A binder for this site on a transcriptional regulator has to reconcile two kinds of chemistry. Tryptophan rings and a methionine offer nonpolar surface, while the asparagines, arginines and acidic side chains around them need either water or polar partners. No experimental measurements enter what follows: the structures and the effects on binding are all computational predictions.

The target sequence is: MSVSTVPVMHLARPHRPVVVAGMLSELRGPTAGLVELPLRLWWNPHRAFDLSQPTMLLWMYENVLREAIRIDEIQAYIDGPTLIRVWPDLNLPRGVRAAWEARHRPLREASARR

The starting design, a minibinder of 71 residues, is: MKEKKFSKKEEEIIKSNLEAYFEKLYKRIKEGPDDDDPEESFKRFFKSAEPYRKNFPDLFDYYYKEFKRLR

Here is the predicted structure of the unmutated complex.
């Protein structure tokens, strides 16, 4: 019996292009209140994130950054100054973190504080 | 601030998100680390979720055991 030598590549996250904003100053998403993500960004019946809770802010940002396929999804939910502030605490795939840090020095500097 | 002040409805929402995030992190670690250090990923997640731990102690205990099993 032969064993397949080529696994089926299920285009997992490191194989999907990462959407990165051109300038952090263009990101002016909500910074407070209850924010609901669409199903595409968070596959869960409960998609509302209370941004007054630091943990929910982190989780919402992680979900958006990991799952976005269009820049308008980033722009809708991410605030640039907030992103810089929380960047060291975000639990992100290596490819996502690398792509954003390659474009944005403030994020590289924030990550050095990890 | 690690103050508990969640309504019953809020607790249901938080629990649902905890379960979804635990499963997503578990899958990431099981399929190969997205981060260079899986132990650090565990620490970051549990640190971020610490404000909710006393509301859902059994859930935290369950996933802590599951993550240790992967390690």
């Amino acid at each position: 019996m032969s064993v397949s030598t080529v696994p089926v590549m299920h285009l997992a996250r490191p194989h999907r292009p990462v959407v990165v904003a051109g300038m952090l100053s263009e990101l002016r998403g909500p910074t407070a209140g209850l924010v609901e993500l669409p199903l595409r960004l968070w596959w869960n019946p409960h998609r509302a994130f209370d941004l007054s809770q630091p943990t929910m802010l982190l989780w919402m940002y992680e979900n958006v950054l990991r799952e976005a396929i269009r820049i308008d999804e980033i722009q809708a939910y991410i605030d640039g100054p907030t992103l810089i502030r929380v960047w060291p605490d975000l639990n992100l795939p290596r490819g996502v973190r690398a792509a954003w840090e390659a474009r944005h020095r403030p994020l590289r500097e924030a990550s050095a504080r990890r | 601030m690690k103050e508990k002040k969640f309504s019953k409805k809020e607790e249901e929402i938080i629990k649902s998100n905890l379960e979804a995030y635990f499963e997503k992190l578990y899958k990431r670690i099981k399929e190969g680390p997205d981060d260079d250090d899986p132990e650090e990923s565990f620490k970051r997640f549990f640190k971020s979720a610490e404000p909710y731990r006393k509301n859902f102690p059994d859930l935290f205990d369950y996933y802590y055991k599951e993550f240790k099993r992967l390690r």

The binder meets the target with two helices and the loop between them. Its Asn17, Leu18 and Tyr21 in the first helix and Phe45, Ala49 and Tyr52 in the second gather around target Trp59, while the acidic loop lies near target Arg13 and Arg94. Each design is made from the running best, initially the starting design, and compared with it.

Does the alanine 49 to glutamine variant show enhanced predicted affinity over the running best? No, it is greatly diminished. Ala49, in the binder's second helix, rests against target Trp59, and with glutamine there the binder cannot be placed reliably. A longer, polar side chain probably does not fit where a methyl group meets the ring. Alanine stays.

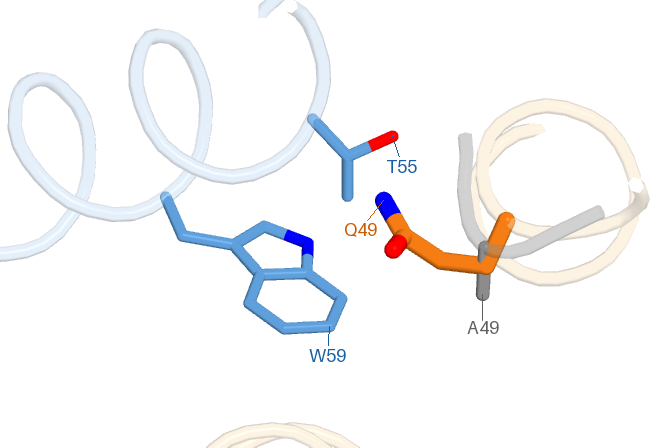
Alanine 49 to glutamine is overlaid on the earlier pose near target Thr55 and Trp59, with the old side chain gray, the new one orange and target residues blue. The close-ups each come from a single predicted structure, whose polar contacts are dashed; some don't hold up in repeat predictions, and the text doesn't count them.

Does the phenylalanine 45 to isoleucine variant gain or lose affinity for the target? Neither; computed affinity is about the same. In the second helix, Phe45 touches target Trp59, whereas isoleucine touches target Asn91, and binder Ile14 picks up target Met56. The new packing may offset the lost aromatic contact. The replacement is not carried forward.

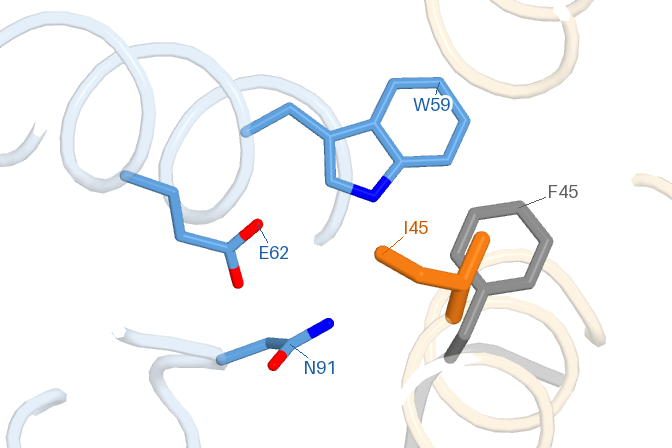
Phenylalanine 45 to isoleucine is shown with target Trp59, Glu62 and Asn91.

Is tyrosine 26 to leucine likely to make the binder stickier toward the target? Yes, it is predicted to be stickier. Neither side chain at this first-helix position keeps a contact with the target. Binder Tyr52 gains packing against target Gln53, so the effect may be indirect, though the contacts do not reveal how. This design becomes the running best.

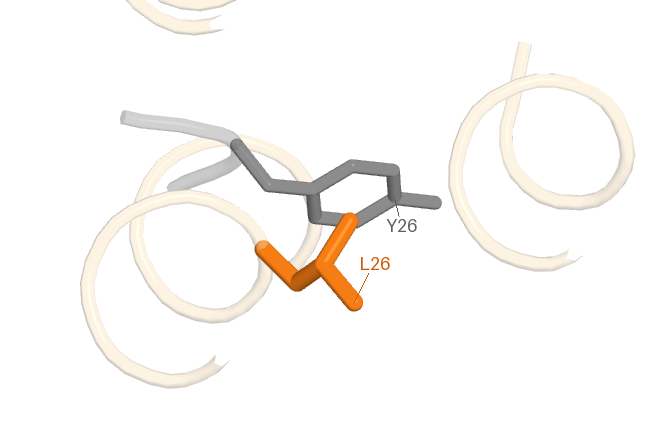
Tyrosine 26 to leucine is shown with no target residue near enough to draw.

Do aspartate 34 to methionine and aspartate 37 to alanine together favour binding or disfavour it? They disfavour it in the prediction. In the running best, loop residue Asp34 has no lasting partner, while methionine lies against target Arg13. Position 37 only grazes target Arg94 in either form. Removing two negative charges near arginines may cost more than the packing returns, and both aspartates stay.

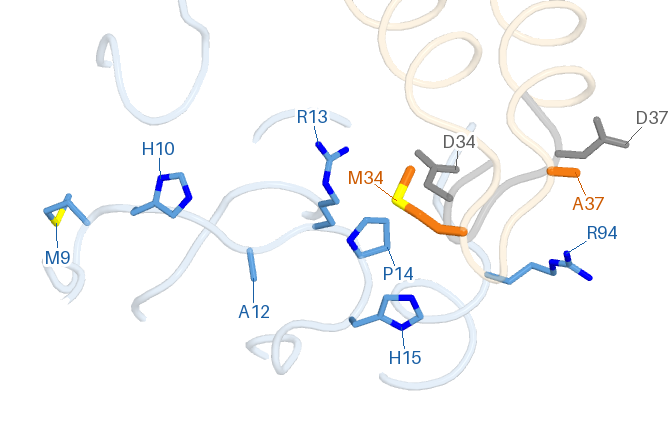
Aspartate 34 to methionine and aspartate 37 to alanine appear with target residues including Arg13 and Arg94.

Does the asparagine 17 to glutamate variant show enhanced affinity over the running best? No, modelled affinity is sharply diminished. From the first helix, Asn17 hydrogen-bonds to target Trp42 and sits against target Trp59; the variant has no dependable bound arrangement. Glutamate is longer and charged, and burying it beside these rings is probably costly. Asparagine is retained.

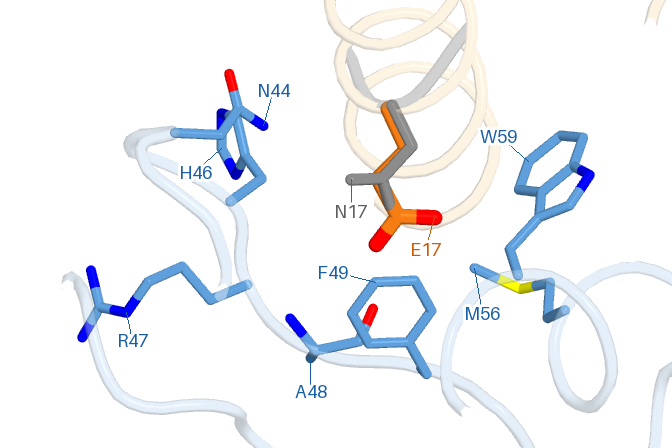
Asparagine 17 to glutamate is overlaid on the earlier pose among target His46, Ala48, Phe49, Met56 and Trp59.

Does the design with leucine 25 to lysine and aspartate 34 to glutamate gain or lose affinity? It gains predicted affinity. Neither original residue holds a target contact; Lys25 in the first helix just brushes target Asn91, and Glu34 in the loop finds no regular partner. Binder Asn17 adds a hydrogen bond to the backbone of target His46, and binder Arg28 no longer crowds target Arg66. Against that, binder Ala20 loses target Asn44 and binder Tyr21 its bond to target Glu62. Neither replacement can be credited alone, and both enter the running best.

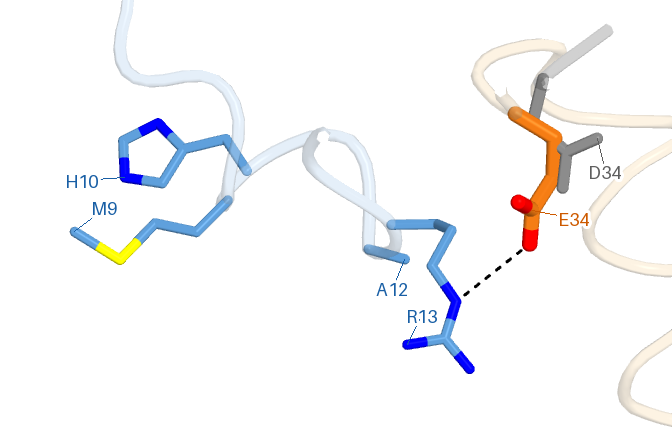
Aspartate 34 to glutamate is shown near target Met9, His10, Ala12 and Arg13.

Are lysine 25 to histidine and serine 48 to leucine likely to make the binder stickier? No, it is expected to be less sticky. Position 25 still only skims target Asn91. In the second helix, Ser48 lightly touches target Thr55 and Trp59, while leucine meets target Leu58 and bonds to Thr55 through its backbone. Binder Asp35 gains a salt bridge to target Arg66, but binder Arg28 nears that same positive charge, and binder Asp36 lets go of target Pro93 and Arg94. These costs may outweigh the gains, and the pair is dropped.

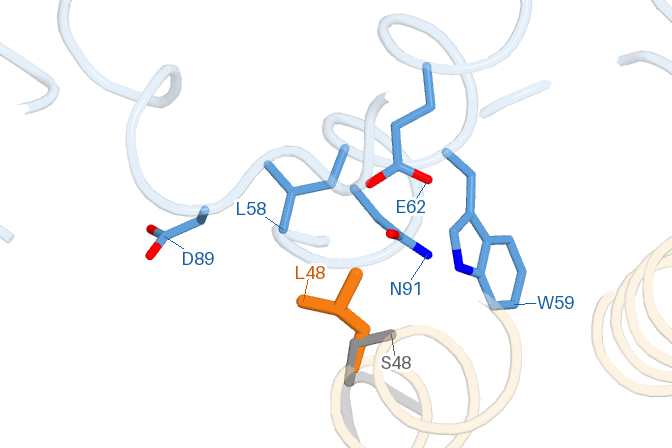
Serine 48 to leucine appears with target Leu58, Trp59, Glu62 and Asn91.

Do isoleucine 14 to valine and aspartate 35 to tyrosine favour binding or disfavour it? They strongly disfavour computed binding. Valine keeps the first helix's contact with target Met56, and tyrosine reaches target Pro93 from a loop position that had no stable partner. The contacts do not explain so large a fall, although a smaller nonpolar side chain or a less acidic loop could contribute. Neither replacement is kept.

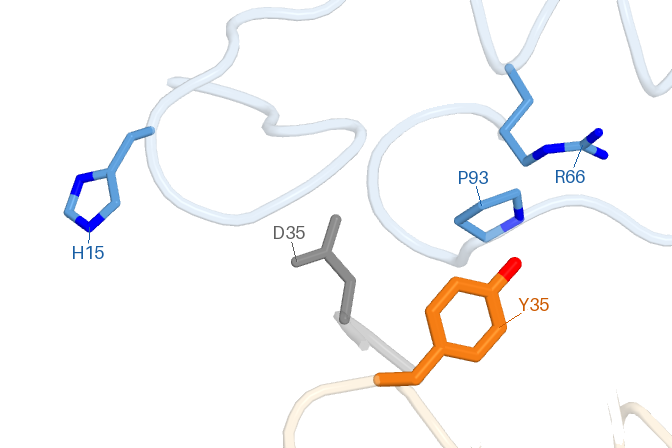
Aspartate 35 to tyrosine is shown with target His15, Arg66 and Pro93.

Does the variant with glutamate 10 to arginine and aspartate 36 to asparagine show enhanced affinity? No, predicted affinity is much diminished. In the first helix, Arg10 turns a repulsion with target Asp50 into a salt bridge. In the loop, Asn36 still touches target Pro93 but lacks aspartate's hydrogen bond to the backbone of target Arg94, and binder Asn17 loses its bond to target His46. An attractive new charge pair does not ensure a better design, and the running best stands.

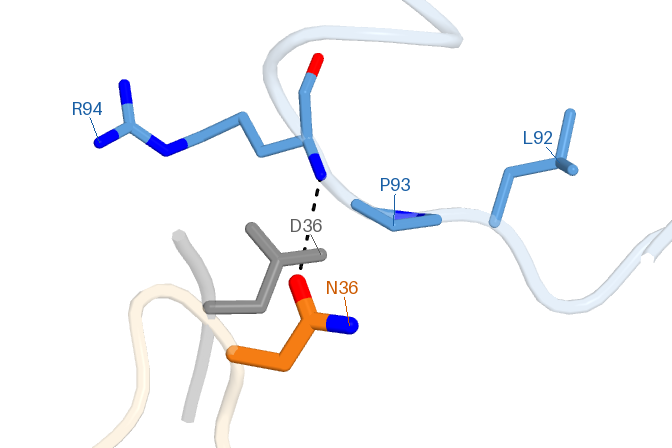
Aspartate 36 to asparagine appears beside target Leu92, Pro93 and Arg94.

Does the design with tyrosine 21 to glutamine and arginine 28 to glutamine gain or lose affinity? Neither; modelled affinity is essentially unchanged. Both sit in the first helix. Gln21 keeps tyrosine's packing against target Trp42 and Trp59 but loses its contact and hydrogen bond with target Asn63, while Gln28 removes a positive charge near target Arg13. Binder Asn17 also trades hydrogen bonds for packing. Gains and losses may cancel, and the pair is not adopted.

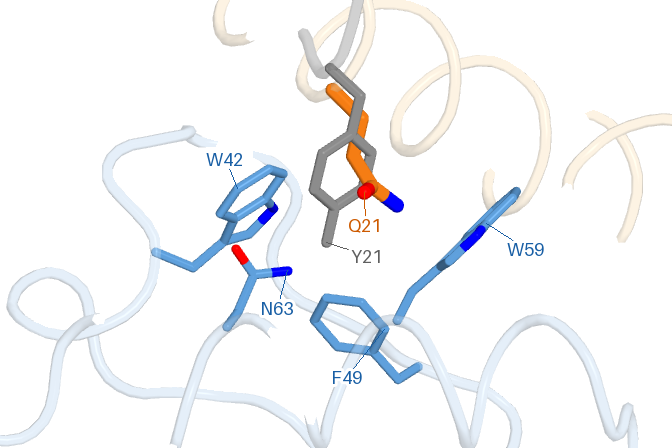
Tyrosine 21 to glutamine is shown with target Trp42, Phe49, Trp59 and Asn63.

Are isoleucine 14 to threonine and proline 33 to aspartate likely to make the binder stickier? No, the prediction is a less sticky binder. Thr14 exchanges packing against target Met56 for a hydrogen bond to target Gln53. In the loop, where proline had no firm contact, Asp33 touches target Arg13 and forms a salt bridge and a backbone hydrogen bond with target Arg66. Binder Ser16 and Asn17 lose existing hydrogen bonds, so a disturbed first helix may outweigh the loop's gains. Both replacements are set aside.

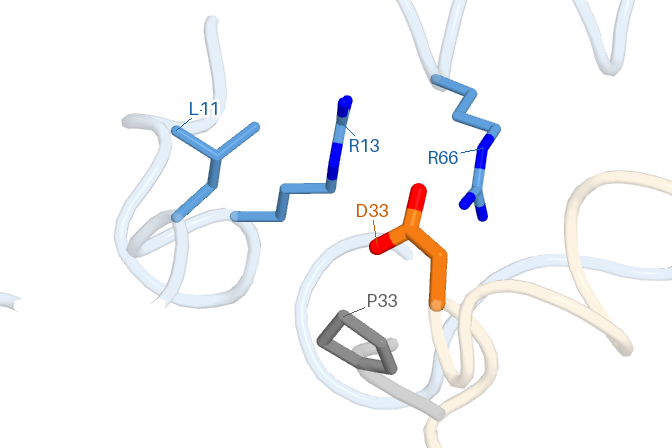
Proline 33 to aspartate appears with target Leu11, Arg13 and Arg66.

Do arginine 28 to tyrosine and arginine 44 to lysine favour binding or disfavour it? Neither, it seems from the prediction. Tyr28 ends the repulsion with target Arg13 but only grazes target Arg66 and Glu67. In the second helix, Lys44 touches target Asn91 as arginine does, without the close approach to target Arg114. Easing these repulsions brings no clear benefit in this combination, so the running best is unchanged.

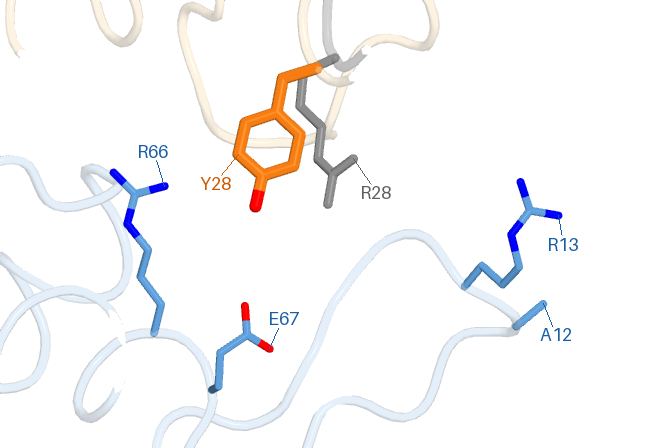
Arginine 28 to tyrosine is shown near target Ala12, Arg13, Arg66 and Glu67.

Does the variant with isoleucine 14 to arginine and leucine 18 to glutamine show enhanced affinity? No, computed affinity is severely diminished. Binder Ile14 and Leu18 cover target Met56 and Trp59 respectively, and with both replaced no trustworthy complex emerges. Charged and polar groups probably spoil this nonpolar face of the first helix, though their shares of the damage cannot be separated. The original residues remain.

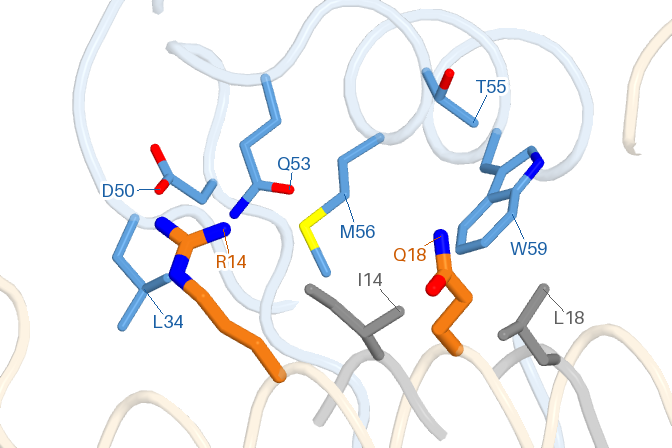
Isoleucine 14 to arginine and leucine 18 to glutamine are overlaid on the earlier pose near target Gln53, Met56 and Trp59.

Does the design with tyrosine 21 to methionine and arginine 28 to aspartate gain or lose affinity? It gains affinity in the model. Met21 gives up target Asn63 but keeps target Trp42 and Trp59, whose rings suit a flexible, nonpolar side chain. Asp28 has no persistent contact here, yet it reverses a positive charge that lay near target Arg13. Glutamines at these two positions made little difference, so nonpolar packing, negative charge or both may matter. The pair joins the running best.

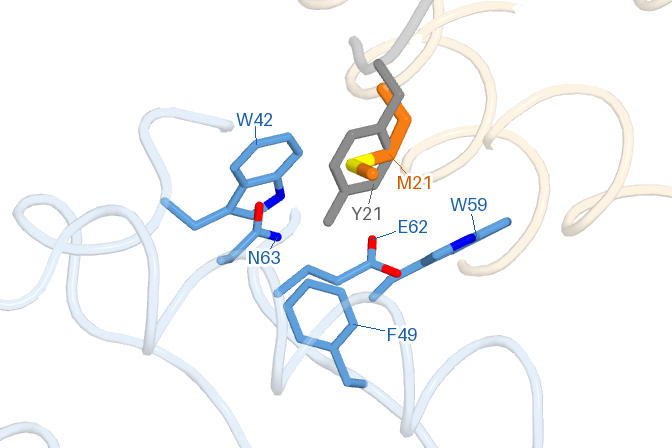
Tyrosine 21 to methionine appears among target Trp42, Phe49, Trp59, Glu62 and Asn63.

Are isoleucine 13 to tryptophan and isoleucine 14 to tyrosine likely to make the binder stickier? No, it is predicted to be far less sticky. Ile13 makes only glancing contact, whereas tryptophan spreads over target Leu34, His46 and Ala48. Tyr14 keeps target Met56 and adds a hydrogen bond to target Asp50. However, binder Asn17 comes away from target Trp59, suggesting that the bulky rings unseat the first helix. Both isoleucines stay.

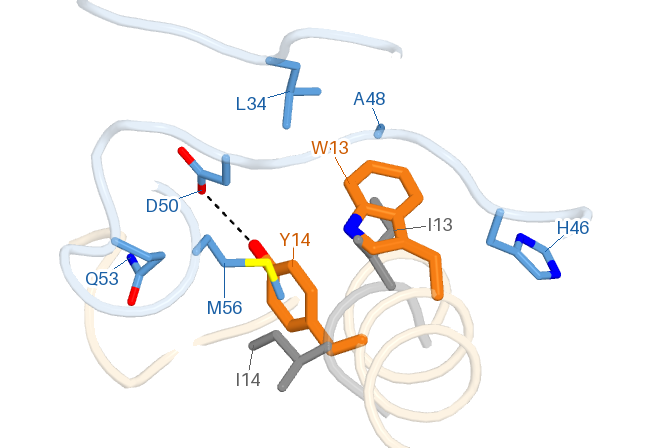
Isoleucine 13 to tryptophan and isoleucine 14 to tyrosine are shown with target Leu34, His46, Ala48, Asp50 and Met56.

Do alanine 20 to glycine and arginine 44 to lysine favour binding or disfavour it? They favour modelled binding. Ala20 rests against target Trp42 and Asn44, which glycine scarcely reaches, and binder Lys44 preserves the contact with target Asn91. Binder Ser16 gains a backbone hydrogen bond to target Asn44, and binder Lys24 gains a hydrogen bond to target Asn63 and a salt bridge with target Glu67. Losing the methyl may let the first helix settle closer, but glycine is not tested alone. Both replacements are carried forward.

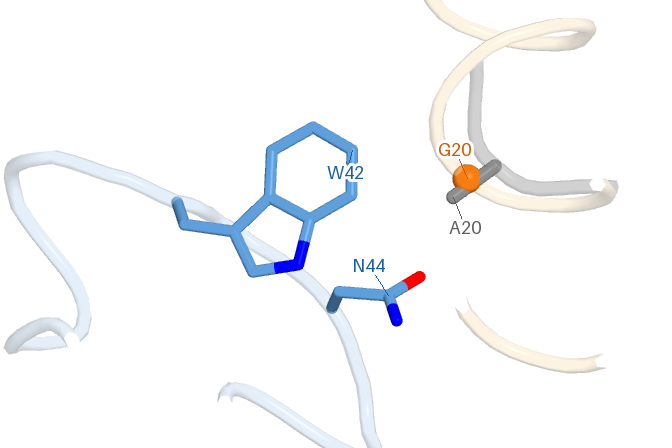
Alanine 20 to glycine appears beside target Trp42 and Asn44.

Does the variant with aspartate 36 to asparagine and serine 41 to threonine show enhanced affinity? No, expected affinity is diminished. Asp36 lies against target Arg94; asparagine instead touches target Pro93 and bonds to the backbone of target Leu92 and Arg94. In the second helix, Ser41 hydrogen-bonds to target Asn91 through both backbone and side chain, and threonine keeps only the backbone bond. That loss, or the missing loop charge, may be responsible. The running best holds.

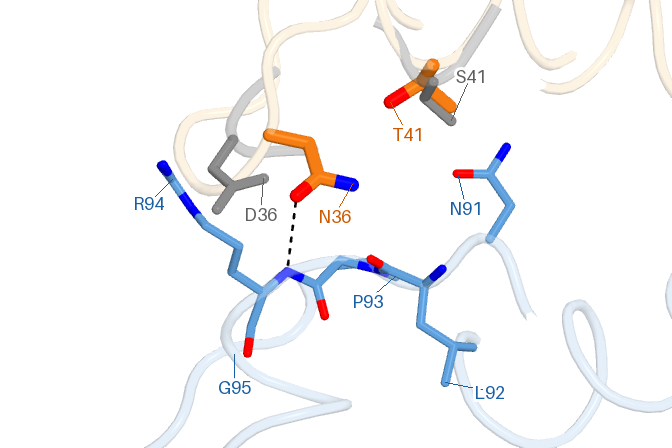
Aspartate 36 to asparagine and serine 41 to threonine are shown along target Asn91 to Gly95.

Does serine 41 to threonine on its own gain or lose affinity for the target? It loses predicted affinity. Thr41 keeps neither of serine's hydrogen bonds to target Asn91. Binder Lys24 also loses target Asn63 and Glu67, and binder Asp28 loses the salt bridge it makes with target Arg66 in the running best. Threonine's extra methyl probably hinders the close approach that serine allows. Serine stays.

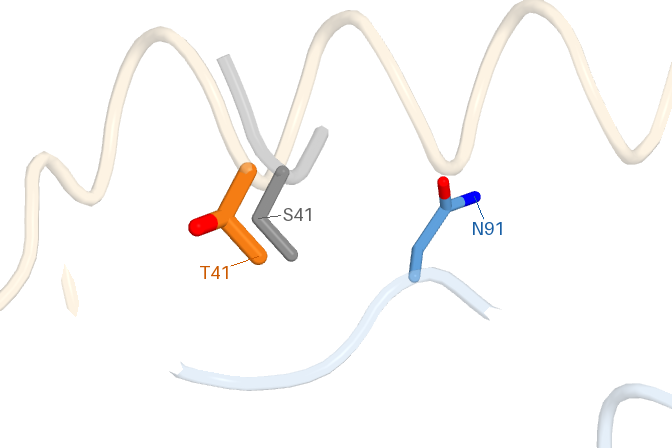
Serine 41 to threonine appears with target Asn91.

The best design overall is the one that adds Gly20 and Lys44 to the earlier Met21, Lys25, Leu26, Asp28 and Glu34, and it is predicted to bind far better than the start.

Its sequence is: MKEKKFSKKEEEIIKSNLEGMFEKKLKDIKEGPEDDDPEESFKKFFKSAEPYRKNFPDLFDYYYKEFKRLR

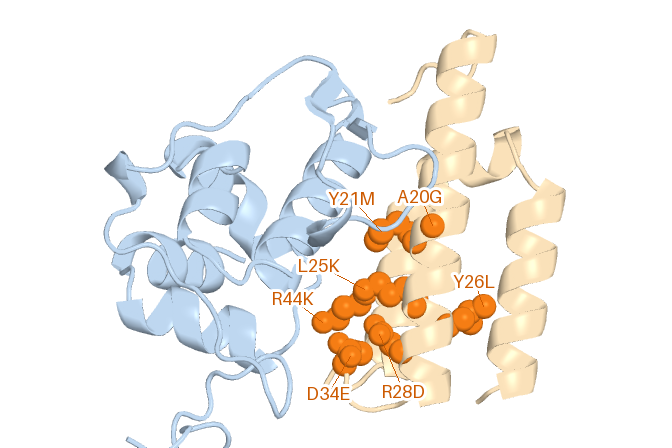
The whole final complex has the target in pale blue and the binder in pale orange, with side chains that differ from the start as orange spheres.

The predictions favour a closely fitted, mostly nonpolar surface around target Trp59, supplied by binder Leu18, Met21, Phe45, Ala49 and Tyr52, with Ile14 on target Met56 and Met21 also on target Trp42. Within this surface, position 49 does better small and position 17 as a neutral amide, while position 45 tolerates isoleucine. Away from the interface, leucine is preferred to tyrosine at position 26.

Around this core they favour compact residues and matched polar groups: binder Ser16 and Gly20 by target Asn44, Ser41 bonded to target Asn91, and Lys24 reaching target Asn63 and Glu67. The target's arginines appear to suit acidic partners. In the final model, binder Asp28 and Asp35 pair with target Arg66, Glu34 pairs with target Arg13, and Asp36 lies against target Arg94.

The predictions argue against glutamate at binder position 17, glutamine at 49 and threonine at 41. With less certainty, because the replacements come in pairs, they also argue against polar residues at 14 and 18, large rings at 13 and 14, and removing acidic residues from the loop. Several designs add contacts and still fare worse, so a new contact is best judged by what it displaces.